# Shaping a minibinder for a YokE-like PH domain

Our target is a YokE-like PH domain-containing protein from Chryseobacterium. The site we are looking at spans several strands and their neighboring loops, mixing hydrophobic side chains with acidic and polar ones.

Here is the target: MENCIGCLVSLKNVSGFFSATEELADNTYLCNGCGAKTRDILKIIDVFHTGSFQNYSSFQVQELLAKGIRFEKFSNQLVEKYNVLLSQNSAIKKLFNVLWDNENIVHASNAVYSNNFGVLVVTDRRLMFMGADLEIKLPEIIDYNEIISVDLVAEMSHIKVTTSENIFNFSDVLNEAEKCFAEIEKQIELVKDKKLTEARSFHNNNEPSLFDILERLGSFRQNGVITGTEFTEQKKKILEQL

And here is our starting minibinder, 67 residues long: SEKEERDRAEMQELVEIAKKLVKKNKYDDDETQGLVNTMDGMAEQRGIPKELMDEGVEEVLEEARKN

Predicted starting complex, target first:
Amino acid sequence: MENCIGCLVSLKNVSGFFSATEELADNTYLCNGCGAKTRDILKIIDVFHTGSFQNYSSFQVQELLAKGIRFEKFSNQLVEKYNVLLSQNSAIKKLFNVLWDNENIVHASNAVYSNNFGVLVVTDRRLMFMGADLEIKLPEIIDYNEIISVDLVAEMSHIKVTTSENIFNFSDVLNEAEKCFAEIEKQIELVKDKKLTEARSFHNNNEPSLFDILERLGSFRQNGVITGTEFTEQKKKILEQL
Amino acid sequence: SEKEERDRAEMQELVEIAKKLVKKNKYDDDETQGLVNTMDGMAEQRGIPKELMDEGVEEVLEEARKN
């Protein structure tokens, strides 16, 4: 009954029950530790919040706590596995907020794009670059299906990605540019193979639907992660993949 | 030499991007040091001599002190 909905620790034996807990909208309870974690993740996703969580349900808080765990894992992976320097913390937060729950990082690197330092991220779904400049609110997103060619100039650690509409020049790819290039090529091949398999199977689609993607984008607009202009641009970009 | 001129131009390229970011985003000491570490890694990867790298780092730090 009096268990924290976050960590499940019994609140029965906590001295000063009202000072050590927060009551949620559905008459459940949250310990101060999990309350602090919930406030931390709200800051990461740029949701303004002050005061108590009395207007939040246990489900909403549990979803936020789970998101906080995913952020910590994402951030640690960038530092420990890919040696990405966290000095670009705003870019890392923005990249996290665009990642889908089931999207996995397969390579990441500091890089330069369009005269801006940032983070290049290769996932099992798409290629992304997020600039460190605070005015940049959305990453460049390149669907592997749109990529015509990828070229590596190893001597300059430069990766050129060519699509039908644009050429993307990522320079100074700091963290193993050759591996980054190879991983992008691998992901492009996996997407081609998956499409061939799905065409033959017709009824076995494991990719997120366009409705799932658009629903996520709409959530970002509603939560203030992106502006209406940014939403319209991203929505157009997604729909053009048809 | 032609190599030395190229190295200076390439280092200046990185320094200008870094200084713009430091100034525009009003980086504090920790943010500036992380940026400097990133810029140093990129300069080293380009083969820029350490003397030029140290000069570039000082330019970025000087810009940060204005914040």
């Amino acid at each position: 009954m009096e268990n924290c909905i976050g960590c499940l620790v019994s609140l029965k034996n906590v001295s000063g029950f009202f000072s050590a807990t927060e009551e949620l909208a559905d008459n459940t309870y949250l310990c101060n530790g999990c309350g602090a974690k919930t406030r931390d993740i709200l800051k990461i996703i740029d949701v303004f919040h002050t005061g108590s969580f009395q207007n939040y349900s246990s489900f909403q808080v549990q979803e936020l706590l789970a998101k906080g765990i995913r952020f910590e894992k994402f951030s640690n992976q960038l530092v420990e596995k890919y040696n990405v320097l966290l000095s670009q913390n705003s870019a890392i937060k923005k990249l996290f907020n665009v990642l889908w729950d089931n999207e996995n990082i397969v390579h990441a690197s500091n890089a330069v794009y369009s005269n801006n330092f940032g983070v290049l991220v290769v996932t099992d779904r798409r290629l992304m670059f997020m600039g460190a400049d605070l005015e940049i609110k959305l990453p460049e997103i390149i669907d592997y299906n749109e990529i015509i060619s990828v070229d590596l100039v190893a001597e300059m650690s430069h990766i050129k990605v060519t699509t039908s509409e644009n050429i993307f020049n990522f320079s100074d790819v700091l963290n193993e540019a050759e591996k980054c290039f190879a991983e992008i090529e691998k992901q492009i091949e996996l997407v081609k193979d998956k499409k061939l398999t799905e065409a033959r199977s017709f009824h076995n689609n494991n990719e997120p639907s366009l409705f799932d993607i658009l629903e996520r984008l709409g959530s970002f607009r509603q939560n203030g992660v992106i502006t209406g202009t940014e939403f319209t641009e991203q929505k157009k970009k997604i729909l053009e993949q048809l | 030499s032609e190599k030395e001129e190229r190295d200076r131009a390439e280092m200046q390229e990185l320094v200008e991007i870094a200084k713009k970011l430091v100034k525009k985003n009003k980086y504090d000491d920790d943010e500036t040091q992380g940026l400097v570490n990133t810029m140093d890694g990129m300069a080293e990867q380009r083969g820029i001599p350490k003397e030029l790298m140290d000069e570039g780092v000082e330019e970025v730090l000087e810009e940060a002190r204005k914040n």

The binder meets the site with two helices and the loop between them. Every structure is computed rather than measured, and so is every verdict on whether binding rises, falls or holds. Each variant is built from, and compared with, the best design so far, which we call the template. Mutations are always in the binder.

## 1. A18->F/N25->M

We begin with A18, in helix 1, which rests against target F117. N25, in the loop, hydrogen bonds to the target backbone at A132 and L134. The prediction for this pair versus the template: far weaker.

The model finds no reliable placement for the binder. Phenylalanine may crowd target F117, and methionine lacks asparagine's hydrogen-bonding amide, so either could be responsible.

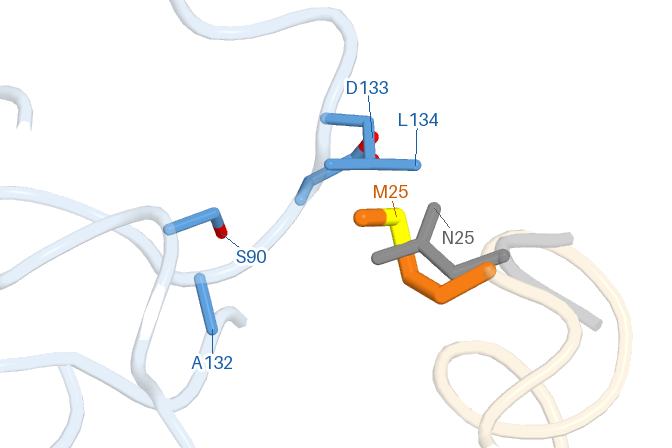
N25->M laid onto the template's pose near target S90, A132, D133 and L134, with the old side chain gray, the new one orange and target residues blue. In every panel, a dashed line is a polar contact in that particular model; the discussion ignores those that don't recur across predictions.

## 2. M39->L/G41->A

Now to helix 2, where M39 has no consistent target contact and G41 just grazes target L174. According to the structural model, these mutations increase binding to the target.

A41 and M42 now both pack against target L174, while binder T38 trades its contact with target N110 for a hydrogen bond to S87. L39 still has no regular partner. Alanine plausibly adds hydrophobic contact and steadies the helix, though we cannot divide the credit. We carry both mutations forward.

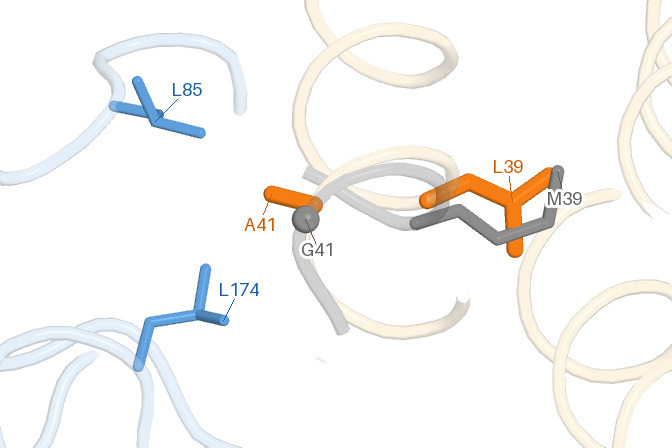
G41->A and M39->L, with target L85 and L174.

## 3. T38->S/M42->Y

T38 holds that bond to target S87, and M42 lies among target N110, A111, V112, F117, D172 and L174. After these mutations, predicted binding deteriorates sharply.

No dependable pose emerges. A rigid aromatic ring may not fit where flexible methionine does, and serine also gives up threonine's methyl group.

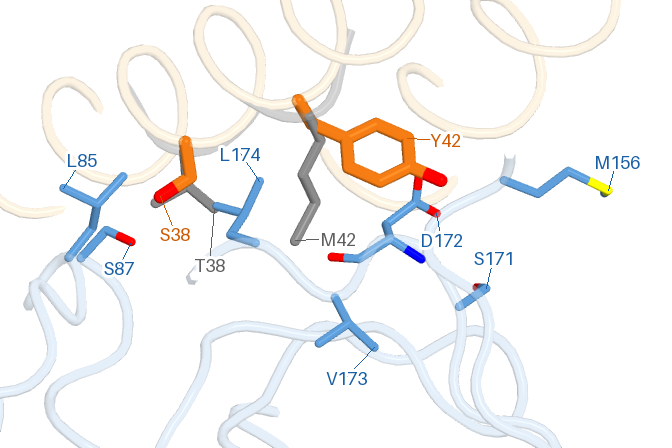
M42->Y and T38->S laid onto the template's pose, near target L85, S87, D172 and L174.

## 4. A18->D/A41->G

Here we change two alanines: A18, against target F117, and A41, against target L174. The computed effect on binding is strongly negative.

The model cannot settle on a complex. Aspartate would put a charge beside a hydrophobic ring, which is probably costly, while glycine removes the methyl group that meets target L174.

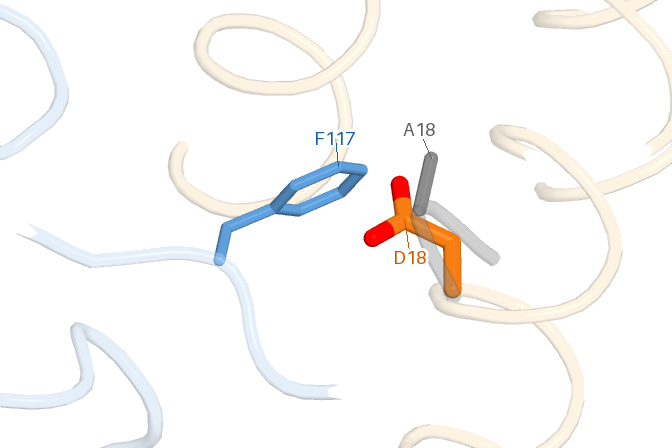
A18->D, with target F117.

## 5. L14->W/M42->W

L14, in helix 1, only brushes target F117 and D172, whereas M42 is closely surrounded by target residues. The binder with both tryptophans is predicted to underperform the template by a wide margin.

We get no trustworthy contacts to inspect, but a reasonable guess is that one or both rings need more room than the interface offers.

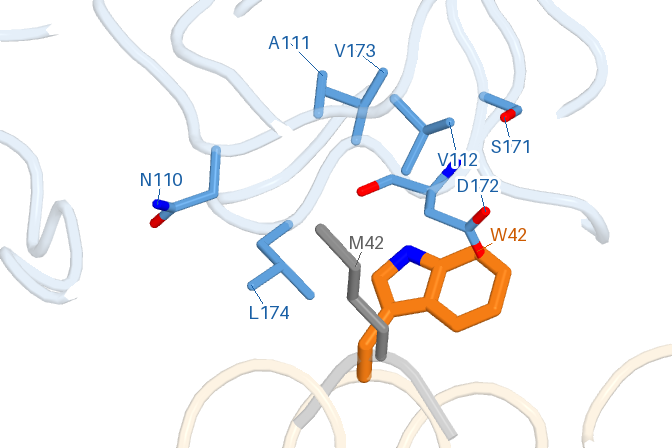
M42->W laid onto the template's pose, near target N110, V112, D172 and L174.

## 6. I17->F/K24->V

Along helix 1, I17 lies against target N115, N116 and F117, and K24 forms salt bridges with target D133 and E135. What these mutations do to modelled binding is weaken it greatly.

The binder's position becomes uncertain. Valine cannot pair with the acidic loop, and phenylalanine may be the wrong shape for isoleucine's place.

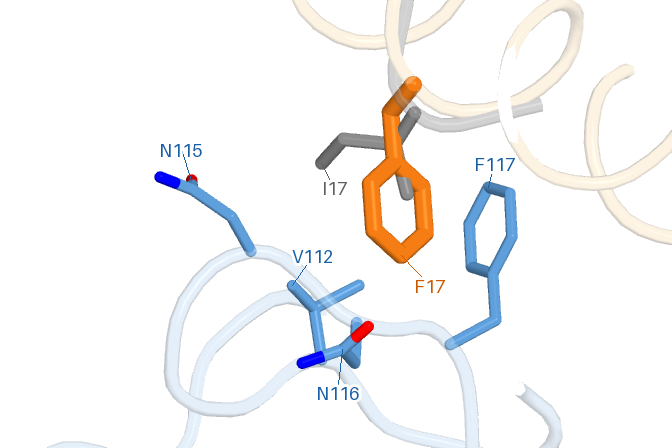
I17->F laid onto the template's pose, near target V112, N115, N116 and F117.

## 7. A18->G/Y27->F

We return to A18, beside target F117, and add Y27, a loop residue that skims target S87. This pair versus the template, as computed: roughly equivalent.

G18 makes only slight contact with target F117, and F27 still skims S87. Binder L39 gains contact with target F117 as binder L21 loses it, and I17 reaches target V112. These shifts may offset one another. We keep the template.

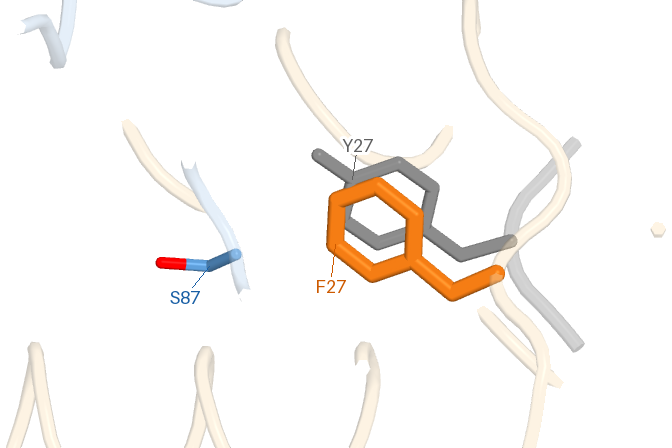
Y27->F, with target S87.

## 8. A18->G/K20->N

Again we remove the methyl group facing target F117, this time also changing K20, a helix 1 residue with no lasting target contact. According to the structural model, this combination increases binding.

G18 grazes target F117, N20 has no steady partner, and I17 again reaches target V112. Binder Y27 now hydrogen bonds to the backbone of target A132 and packs against L134, although binder T38 loses its bond to target S87.

Perhaps the smaller residue lets the helix and loop settle differently. But glycine brings no net gain in variant 7, where Y27 is also replaced, and the contacts do not explain what N20 adds. Both mutations join the template.

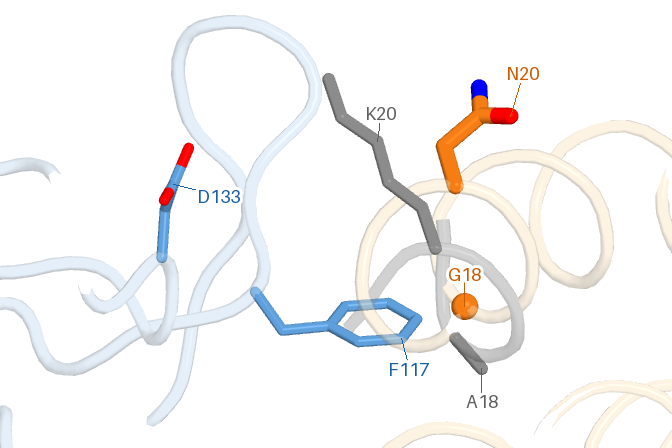
A18->G and K20->N, with target F117 and D133.

## 9. E31->H/R46->N

In helix 2, E31 lightly touches target S87, N89 and S90, while R46 forms a salt bridge with target D172. Predicted binding after these mutations deteriorates severely.

There is no convincing pose. Short, neutral asparagine cannot replace the salt bridge, a likely cost, though the histidine may contribute too.

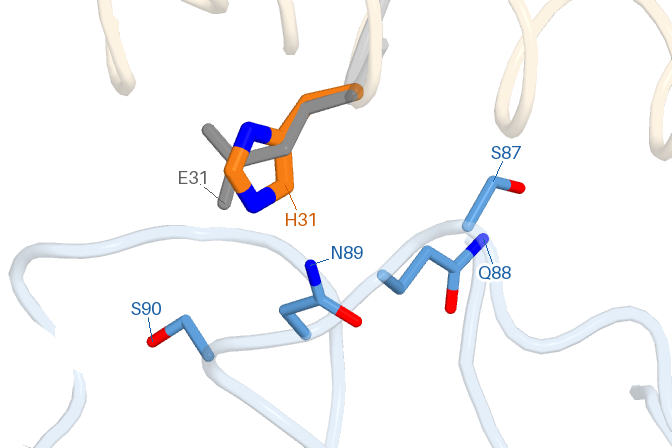
E31->H laid onto the template's pose, near target S87, Q88, N89 and S90.

## 10. N25->T/N37->V

N25 packs against target L134 and hydrogen bonds to its backbone. N37, in helix 2, hardly reaches target L85. The modelled effect on binding is heavily negative.

V37 now rests on target L85, and binder T38 regains its bond to target S87 while leaving F117. T25 still touches target L134, but the hydrogen bond is gone, as are binder Y27's bond to target A132 and its packing on L134. This suggests that asparagine helps position the whole loop.

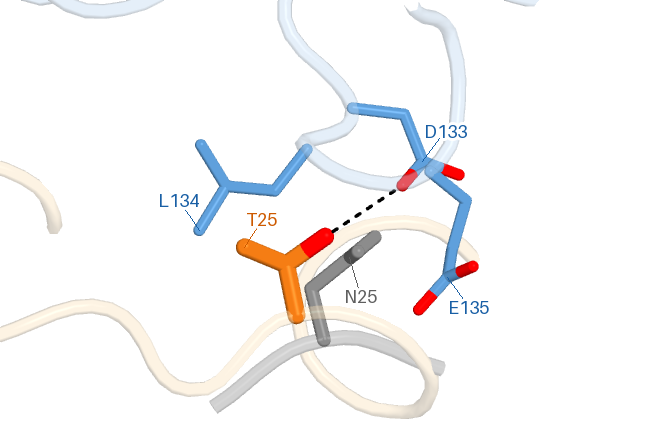
N25->T, with target D133, L134 and E135.

## 11. K24->Q/M42->Q

K24 lies against target D133 and E135, with a salt bridge to the former, and M42 occupies the patch around target V112 and F117. The binder with two glutamines is expected to fall far short of the template.

The model offers no firm arrangement. Glutamine is close to methionine in size but polar, so size alone may not suffice at position 42. Losing lysine's charge could matter as well.

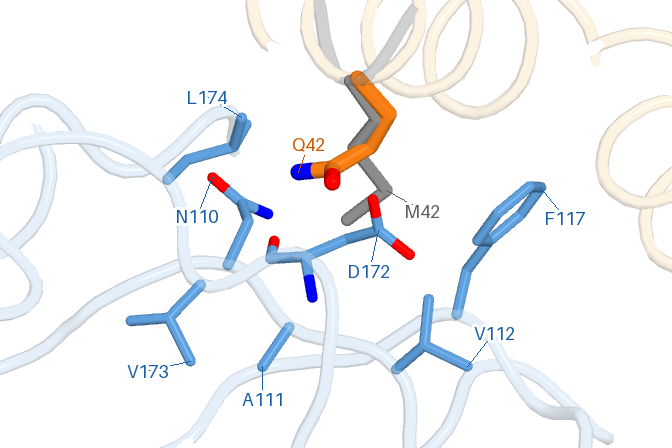
M42->Q laid onto the template's pose, near target N110, V112, F117 and L174.

## 12. Y27->F/M42->I

In this template, remember, Y27 bonds to the backbone of target A132, and M42 spans the patch from target N110 to L174. What these mutations do to predicted binding is weaken it substantially.

F27 moves to target S87, without the hydrogen bond. I42 keeps target F117, D172 and L174 but loses N110, A111 and V112. Elsewhere in the binder, I17, L21 and Q45 lose contacts, while N25 and T38 gain some.

Branched isoleucine probably lacks methionine's reach. The tyrosine hydroxyl may also matter more than in variant 7, whose template has no Y27 hydrogen bond to lose.

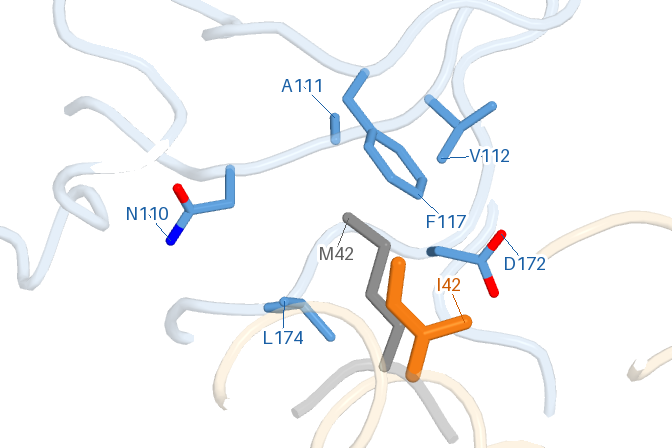
M42->I, with target N110, A111, V112, F117, D172 and L174.

## 13. N25->R/G34->L

N25 bonds to the backbone of target L134, and G34, in helix 2, sits at the edge of target S87. The prediction for this pair versus the template: much weaker.

No clear binding mode appears. Arginine is probably too long to reproduce asparagine's bond, and leucine may crowd the target where glycine leaves room.

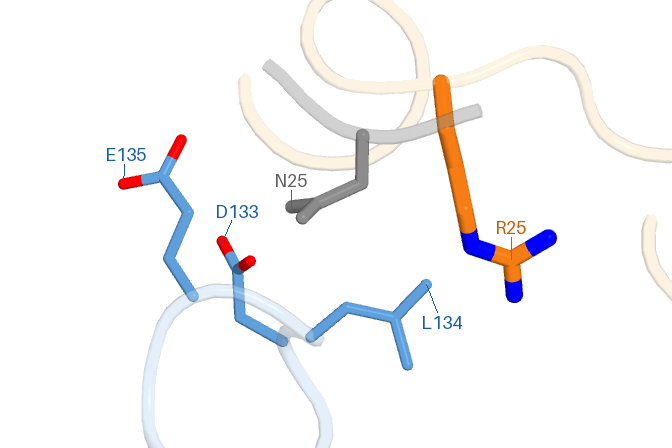
N25->R, with target D133, L134 and E135.

## 14. M42->D/Q45->N

M42's neighbors include target F117 and D172. One helical turn along, Q45 hydrogen bonds to target S157 and the backbone of V173. According to the structural model, these mutations greatly decrease binding.

The complex is too uncertain to read. Aspartate would bring negative charge into a largely hydrophobic patch beside target D172, and asparagine may be too short to reach glutamine's partners.

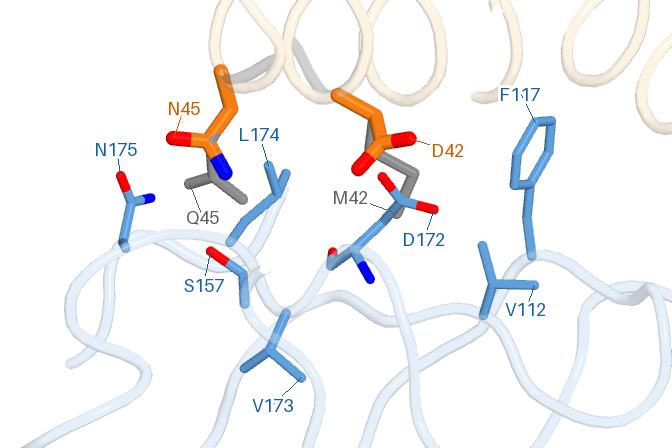
M42->D and Q45->N laid onto the template's pose, near target F117, S157, D172, V173 and L174.

## 15. I17->H/M42->R

I17 and M42, on different helices, both touch target V112 and F117. After these mutations, computed binding deteriorates drastically.

The model cannot place the binder with confidence. Both replacements put polar groups against hydrophobic surface, a cost that any attraction between arginine and target D172 seems unable to repay.

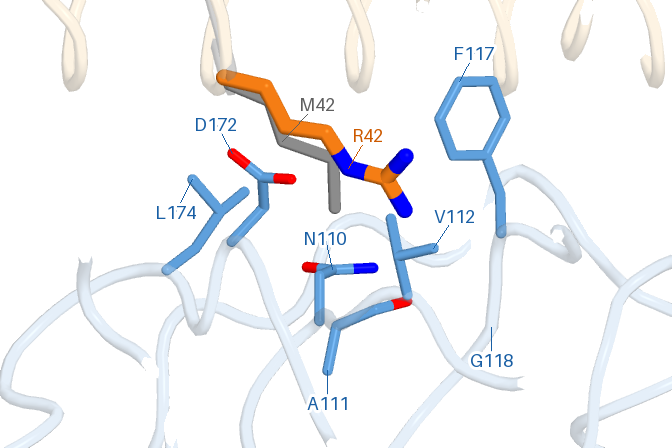
M42->R laid onto the template's pose, near target V112, F117, D172 and L174.

## What this target wants

Our best design is variant 8, which carries A18->G/K20->N/M39->L/G41->A relative to the start. Its interface is confidently modelled, and it is predicted to bind far better than the starting design.

Here is its sequence: SEKEERDRAEMQELVEIGKNLVKKNKYDDDETQGLVNTLDAMAEQRGIPKELMDEGVEEVLEEARKN

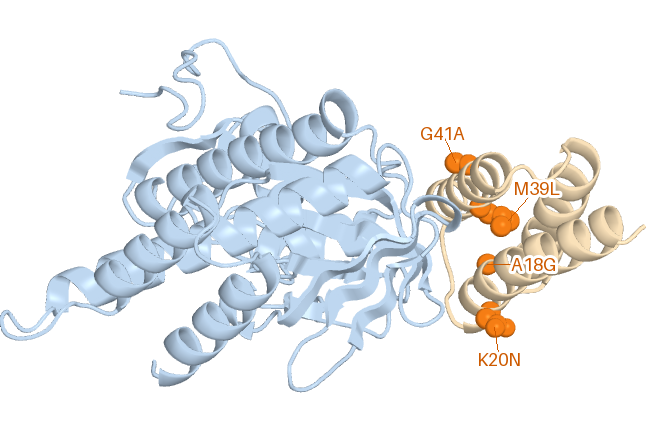
The whole final complex, with the target pale blue, the binder pale orange and the side chains that differ from the start as orange spheres.

So what do the predictions favor? At the center, they favor mostly aliphatic side chains around target F117, supplied by binder I17, L21, L35, T38, L39 and M42. Position 42 seems to need something long, flexible and nonpolar. Small residues suit the close approaches: glycine or alanine at 18, and alanine at 41 against target L174.

Around that core, they favor polar groups with suitable reach. Binder N25 and Y27 hydrogen bond to the target backbone at L134 and A132, and binder Q45 to target S157 and V173. Positive charges at binder positions 24 and 46 meet target D133 and D172.

Because the mutations come in pairs, each single-position lesson remains an inference. With that caution, the predictions favor avoiding bulk or negative charge at 18, avoiding aromatic, branched, polar or charged replacements at 42, and keeping the surrounding backbone hydrogen bonds and salt bridges intact.